Nanobody designs against Dictyostelium ubiquitin-fold modifier-conjugating enzyme 1

The target, ubiquitin-fold modifier-conjugating enzyme 1 of Dictyostelium discoideum: MDNHTKQTVQQIPLLTVKAGPRDGDKWIDRLKEEYQALIKYVEINKKADNDWFNIESNPLGTRWQGKCWYIYNFKKYEFDLEFDMPVTYPETAPEIAIPELDGKTEKMYRGGKICLTIHFKPLWSRNVPHFGIAHALALGLAPWLAAEVPHLVDNGIIKHKEDK

The starting nanobody: EVQLLESGGGEVQPGGSLRLSCAASGFTFSDSFMSWYRQAPGKQREWVSTIISFGFTFYAESVKGRFTISRDNAKNTLYLQMSSLRAEDTAVYYCAKRGRWFSVNPGSEKNVDYWGQGTLVTVKP

Co-folded model of the target and the binder:
């Protein structure tokens, strides 16, 4: 992980409440921390001119959806993303899906669930309950996009909207 | 039919306080995400604060520590308590009903279903 990525991740607020979607009032406390961390992460990204995602949740905070963007060769590629909060959260990180890419890369499980590096799960586990959704985006999705979008574009598997 | 009626605006000296109210009708208030936005003359409308259905509150950096959003579900009323007011807080303040999905980019207005008419807050120089 390069120094720029380390500095960005260090600015994301750490979470404290160890609670998942079935933990009643403690989940509500955890969800507040999730929103606070995500809003701060978006502010950091806008300040750095790198506003690369926008997600939203249902009222209970259990289903999340949105869009993410990656710039490659001066073109901005847009993807829909979605995830559910696992029953065992925060022990288990959310499994982020990009359904439109299902079947288009080997770095993906069925249903478009992105396949992260072997380093991600140990890193997540060491940081329970302090990592949240923002950290899954910053340490999981962002590096995945950086590794995969160039390959998908270069091999003609995906094309920018202007080239279609 | 959704209605959002703001009140409580007025003139105030720097360092003063005001409490804005927004009376809501035409939807299930307790299930909704509610926001305050403001627009200074000649500027783009900006997000101020959001309260979601669980009562969680979020604030723009420029108002943190000075403004408090709250809601009274029994009265279908949204509040904004403003303190330590500054000249830059002068704006028309709008009550907004958001959709059922809460965006982590609160500055986006595309998730706002309905806007109030606004109430003017003037902080004297």

The target site combined a helical face, from I28 to V42, with a strand from F53 to S57 and the loop around P59. The binder's CDR2 laid hydrophobic side chains on the helix, while CDR3 paired with the strand through backbone hydrogen bonds. Numbering is sequential along each chain and follows no antibody scheme. All structures, and all gains, losses and ties in affinity, were computed rather than measured.

1. The first design combined W101Y and S103G in CDR3. Binder W101 had rested on target E56, S57, N58, R63 and Q65, and S103 had hydrogen-bonded to target N54. Predicted affinity was lower, so the start remained the running best. Tyrosine missed target R63, glycine gave up the hydrogen bond, and binder F33 and F54 left the target loop. A smaller ring or a more flexible backbone could have been responsible.

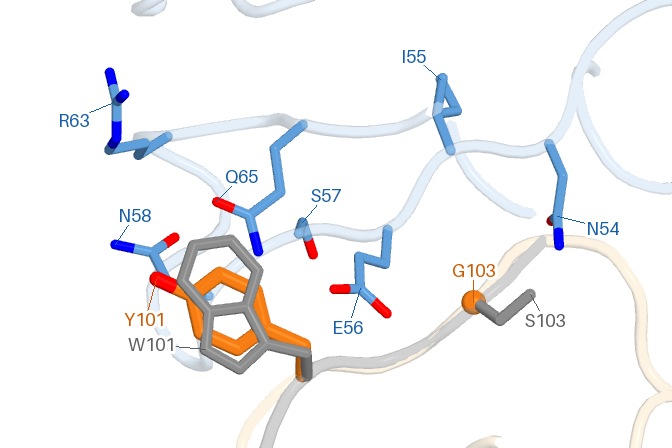
W101Y and S103G near target N54, E56 and R63, with old side chains gray, new ones orange and target residues blue. Here and below, any dashes link polar atoms that lie close in one sampled model; a bond that most other predictions lack is treated as absent in the text.

2. F58K changed a CDR2 ring lying on target Y35, Q36 and I39, and V104L changed a CDR3 valine set against target L38, I55 and W64. This design was expected to be a much weaker binder. Lysine found no steady partner, while leucine kept the backbone bond to target I55 but packed only against L38. Lost hydrophobic contact at either position was a plausible cause.

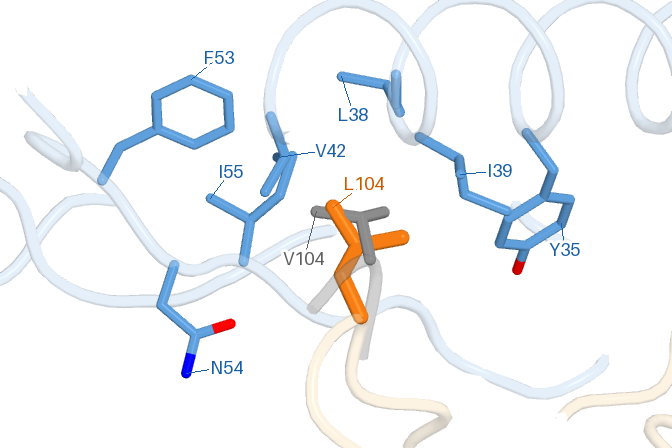
V104L among target L38, I39, V42 and I55.

3. R100Q, S103K and N105W all fell in CDR3, where R100 had touched target P59, S103 had bonded to target N54, and N105 had met target V42 and K46. Together they were expected to reduce affinity. Lysine formed a salt bridge with target E56 and tryptophan covered V42, E43 and K46, but glutamine only grazed P59. Binder F54 also left target P59 and L60, so looser loop packing may have outweighed the gains.

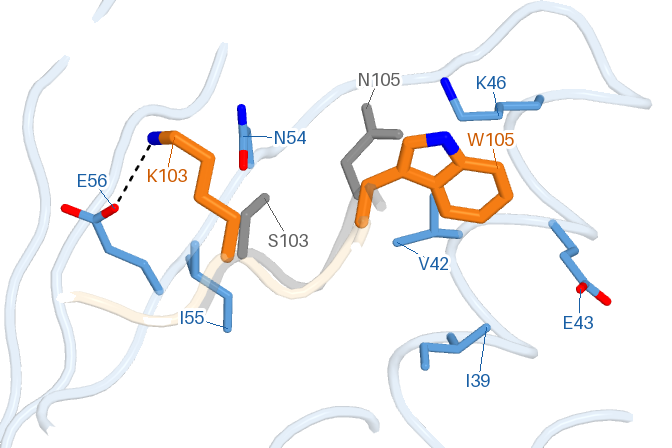
N105W and S103K beside target V42, E43, K46 and E56.

4. F56Y, F58D and W101Y altered three aromatic residues. Binder F56 had covered target I28, L31, K32 and Y35, F58 lay further along that helix, and W101 lay across the target strand. Predicted affinity was far lower, and no reliable binding arrangement emerged. Aspartate on a largely hydrophobic surface was a reasonable suspect, though its effect was not isolated.

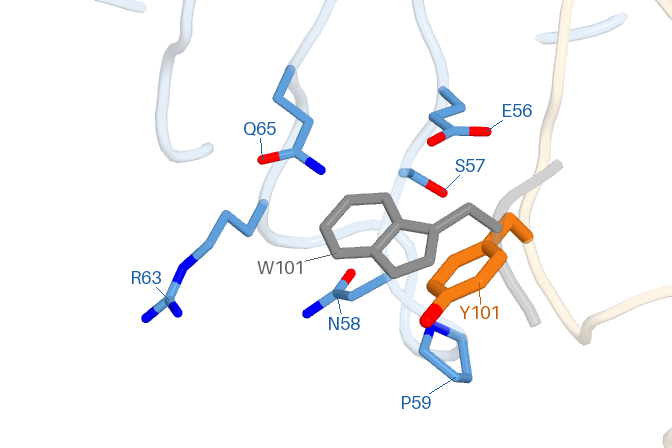
W101Y with target E56, N58, R63 and Q65.

5. S53T and F58L in CDR2 came with N105R in CDR3. The serine had brushed target P59, the phenylalanine had covered Y35, Q36 and I39, and the asparagine had contacted V42 and K46. This design was expected to be a stronger binder and became the running best. Threonine bonded to the backbone of target P59, and leucine retained Y35. Arginine made a salt bridge with target D51, bonded to the F53 backbone and lay against N54. These polar links probably helped, but no single mutation could be credited.

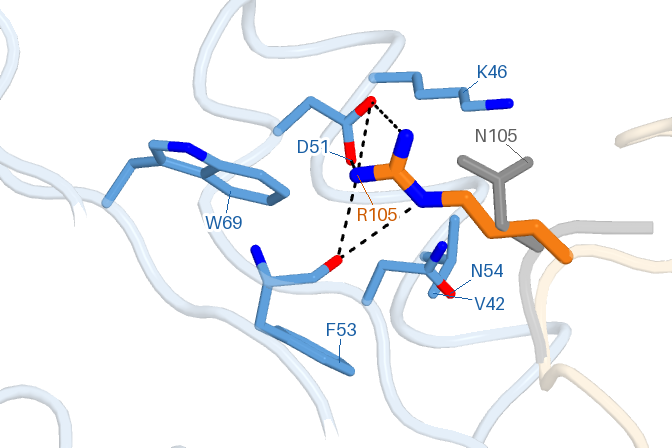
N105R near target D51, F53 and N54.

6. F56Q put an amide in place of the CDR2 ring then touching target L31, K32 and Y35. It was expected to hurt slightly and was not kept. Glutamine stayed against target K32 and Y35 and bonded to the K32 backbone, but lost L31. The new bond apparently fell short of repaying that packing and the hydrogen bonds lost in CDR3.

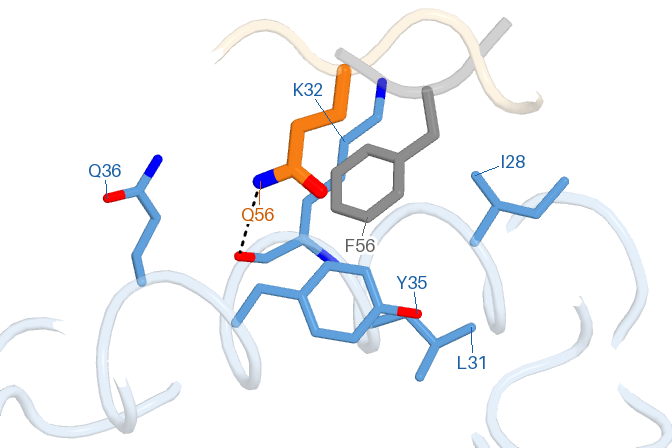
F56Q against target L31, K32 and Y35.

7. P106I replaced a CDR3 proline resting on target I39. Predicted affinity was about the same, and proline stayed. Isoleucine reached the same residue, suggesting that either nonpolar side chain could serve and that proline's rigidity was not essential.

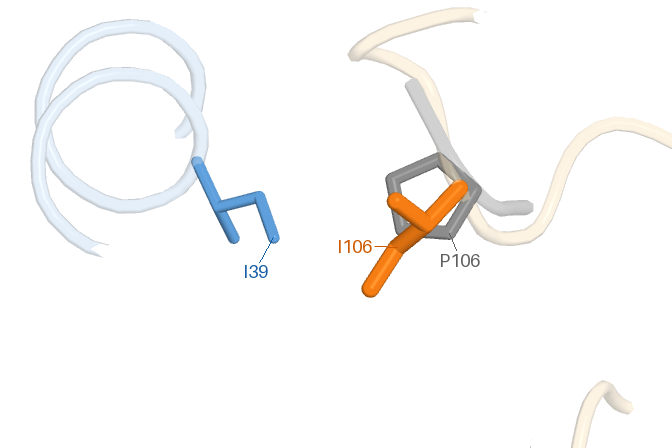
P106I beside target I39.

8. F56I exchanged the binder ring on target L31, K32 and Y35 for a branched aliphatic group. The mutation was expected to enhance affinity slightly and was carried forward. Isoleucine contacted target I28, L31 and K32, while binder I52 regained target Y35. A compact hydrophobic side chain seemed to suit this part of the helix.

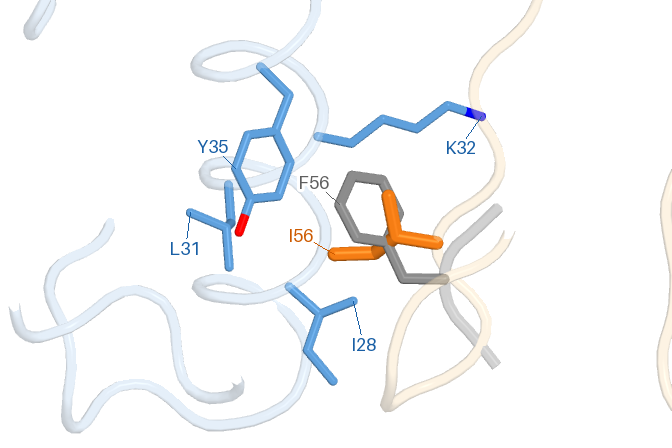
F56I against target I28, L31, K32 and Y35.

9. F33P replaced a CDR1 ring on target P59, and S108D changed a CDR3 serine with no stable target contact. Predicted affinity was higher, making this the running best. Proline had no lasting partner, aspartate only skimmed target N54, and binder T53 lost its bond to target P59. The contacts did not explain the gain.

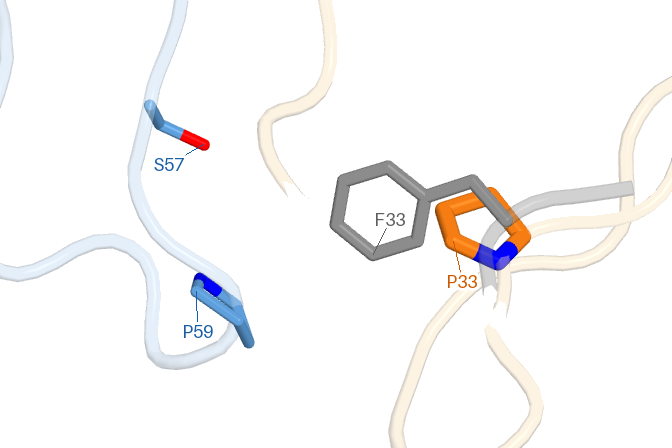
F33P near target S57 and P59.

10. T53V and T57I removed the hydroxyls of two CDR2 threonines that had lightly touched target P59 and K32, respectively. The pair was expected to hurt and was dropped. Valine settled on target P59, the new isoleucine made no steady contact, and binder I56 lost target Y35, although packing grew elsewhere. The hydroxyls may have supported the loop's shape or its contact with water.

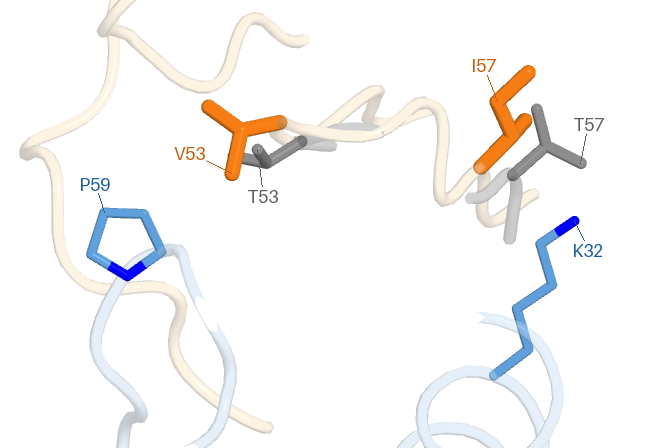
T53V and T57I with target K32 and P59.

11. S103N and R105K were conservative CDR3 mutations. The serine had hydrogen-bonded to target N54, and the arginine had engaged target D51, F53 and N54. Expected to be a stronger binder, this design took over as the running best. Asparagine preserved the hydrogen bond, and lysine kept arginine's interactions while adding target V42. The same polar chemistry may have fitted better, through either mutation or both.

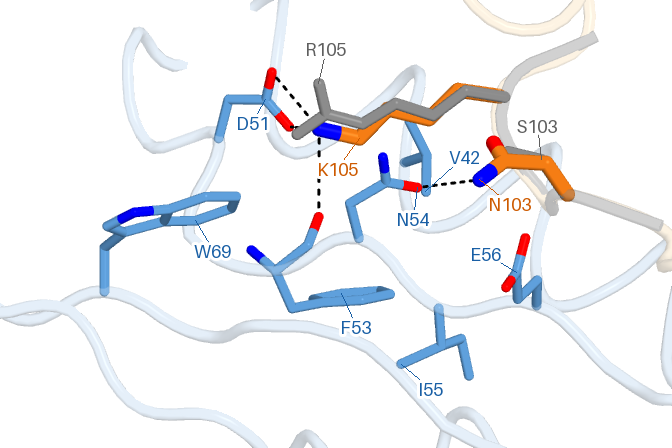
R105K and S103N near target V42, D51, F53 and N54.

12. R100W placed an indole where the CDR3 arginine had leaned on target P59. Predicted affinity was lower, so arginine remained. Tryptophan hardly reached P59, although binder W47 and F102 picked up target I39. In this setting, the rigid ring perhaps followed the target loop less well than a flexible chain.

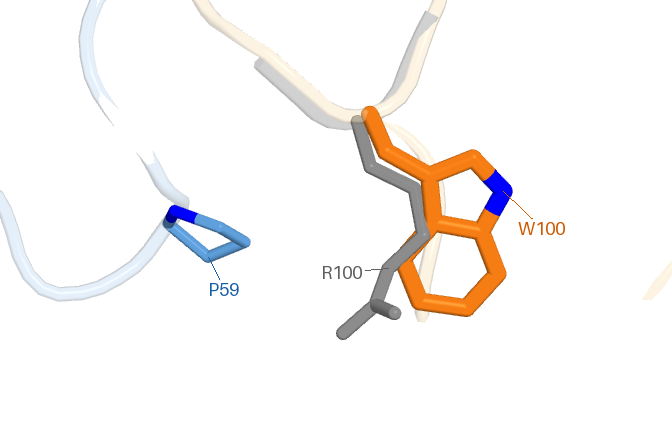
R100W beside target P59.

13. F54D and I56Y in CDR2 were combined with W101Y. Binder F54 had spanned target I28, P59 and L60, I56 had lain along the helix, and W101 had covered the patch around target E56. The set was expected to reduce affinity sharply, and the binder could not be placed with confidence. Burying a charge at binder position 54 may have been costly, but both tyrosines had also appeared in design 4.

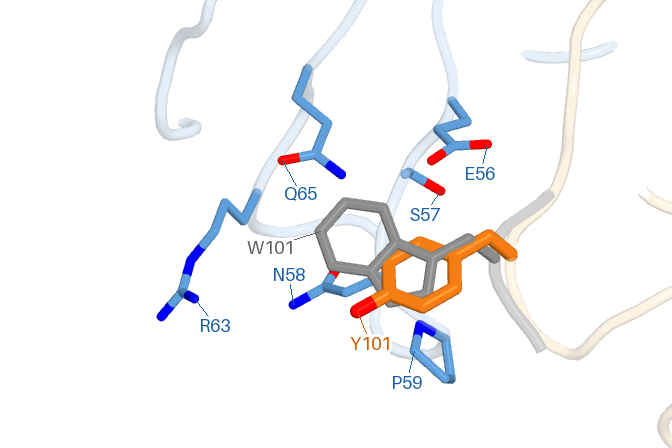
W101Y near target E56, S57, N58 and Q65.

14. I56Y was next paired with K105R. The isoleucine had touched target I28, L31, K32 and Y35, and the lysine had met target V42, D51, F53 and N54. The result was expected to be a weaker binder than the running best. Tyrosine held only target K32 and Y35. Arginine kept the salt bridge, but lost target V42 and came near the positive K46. Poorer helix packing, charge repulsion or both could account for this.

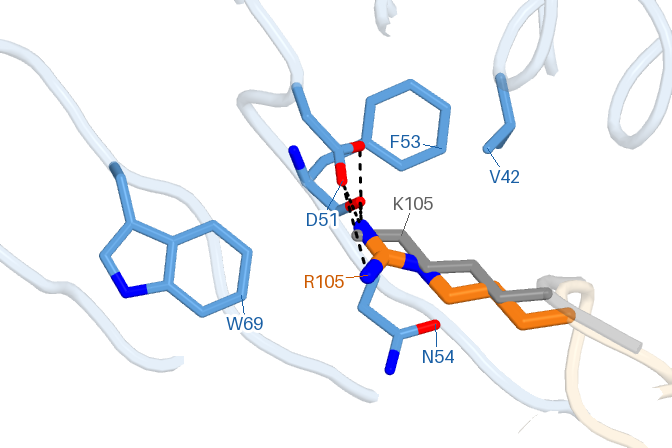
K105R among target V42, D51, F53 and N54.

15. F54I accompanied R100W, replacing the phenylalanine on target I28, P59 and L60 and the arginine on target P59. Predicted affinity was essentially unchanged, and neither was adopted. Isoleucine made only glancing contacts, while tryptophan now lay on target N58 and P59. Since R100W alone had been unfavorable, shrinking binder residue 54 may have made room for the indole.

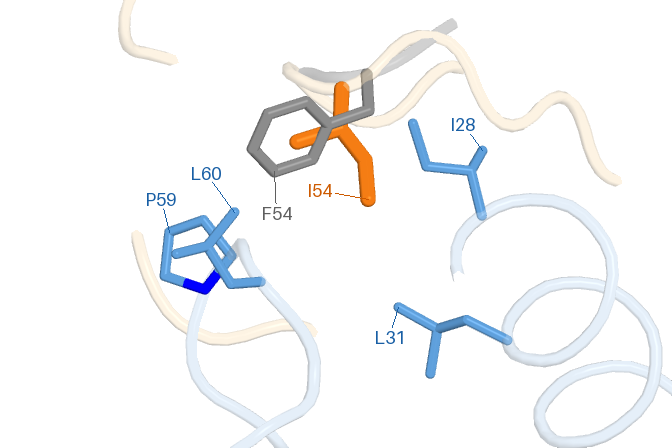
F54I near target I28, L31, P59 and L60.

16. F102I changed a CDR3 residue that had touched target Y35 and paired with the backbone of target S57. It was expected neither to help nor to hurt, and phenylalanine stayed. Isoleucine preserved both interactions and added target P59, suggesting that this position did not need an aromatic ring.

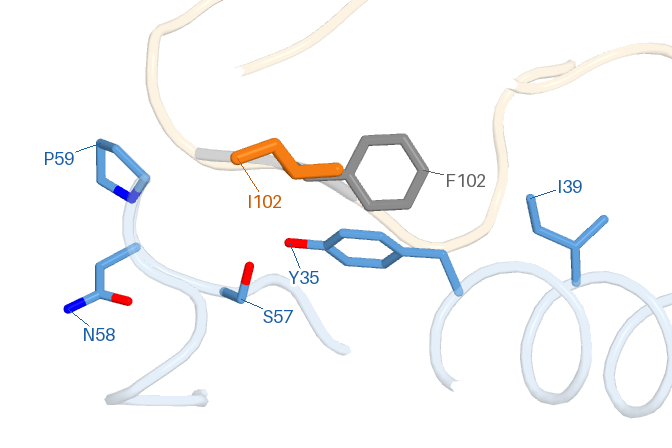
F102I with target Y35, S57 and P59.

The best design overall was design 11: EVQLLESGGGEVQPGGSLRLSCAASGFTFSDSPMSWYRQAPGKQREWVSTIITFGITLYAESVKGRFTISRDNAKNTLYLQMSSLRAEDTAVYYCAKRGRWFNVKPGDEKNVDYWGQGTLVTVKP

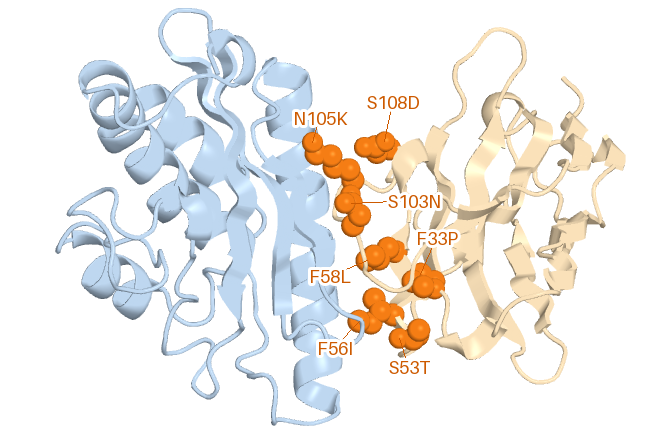
The whole final complex, with the target pale blue, the binder pale orange and side chains that differ from the start as orange spheres.

It carried F33P, S53T, F56I, F58L, S103N, N105K and S108D. Its predicted affinity was far higher than that of the start, and its interface was modelled with confidence.

On the target helix, the predictions favored hydrophobic side chains at binder positions 52, 54, 56 and 58, with isoleucine slightly ahead of phenylalanine at 56. Along the target strand, they favored keeping binder W101 and the backbone pairing of residues 102 and 104, with phenylalanine or isoleucine at 102 and valine at 104. The preferred polar pair was binder N103, bonding to target N54, and K105, reaching target D51 and the F53 backbone. Binder P33 and D108 were favored together, for unclear reasons.

The predictions disfavored R100W on its own and the joint replacement of binder T53 and T57 with hydrophobic residues. They also went against designs with a charge at binder position 54 or 58, or tyrosine at 56 or 101, although those mutations were only seen alongside others.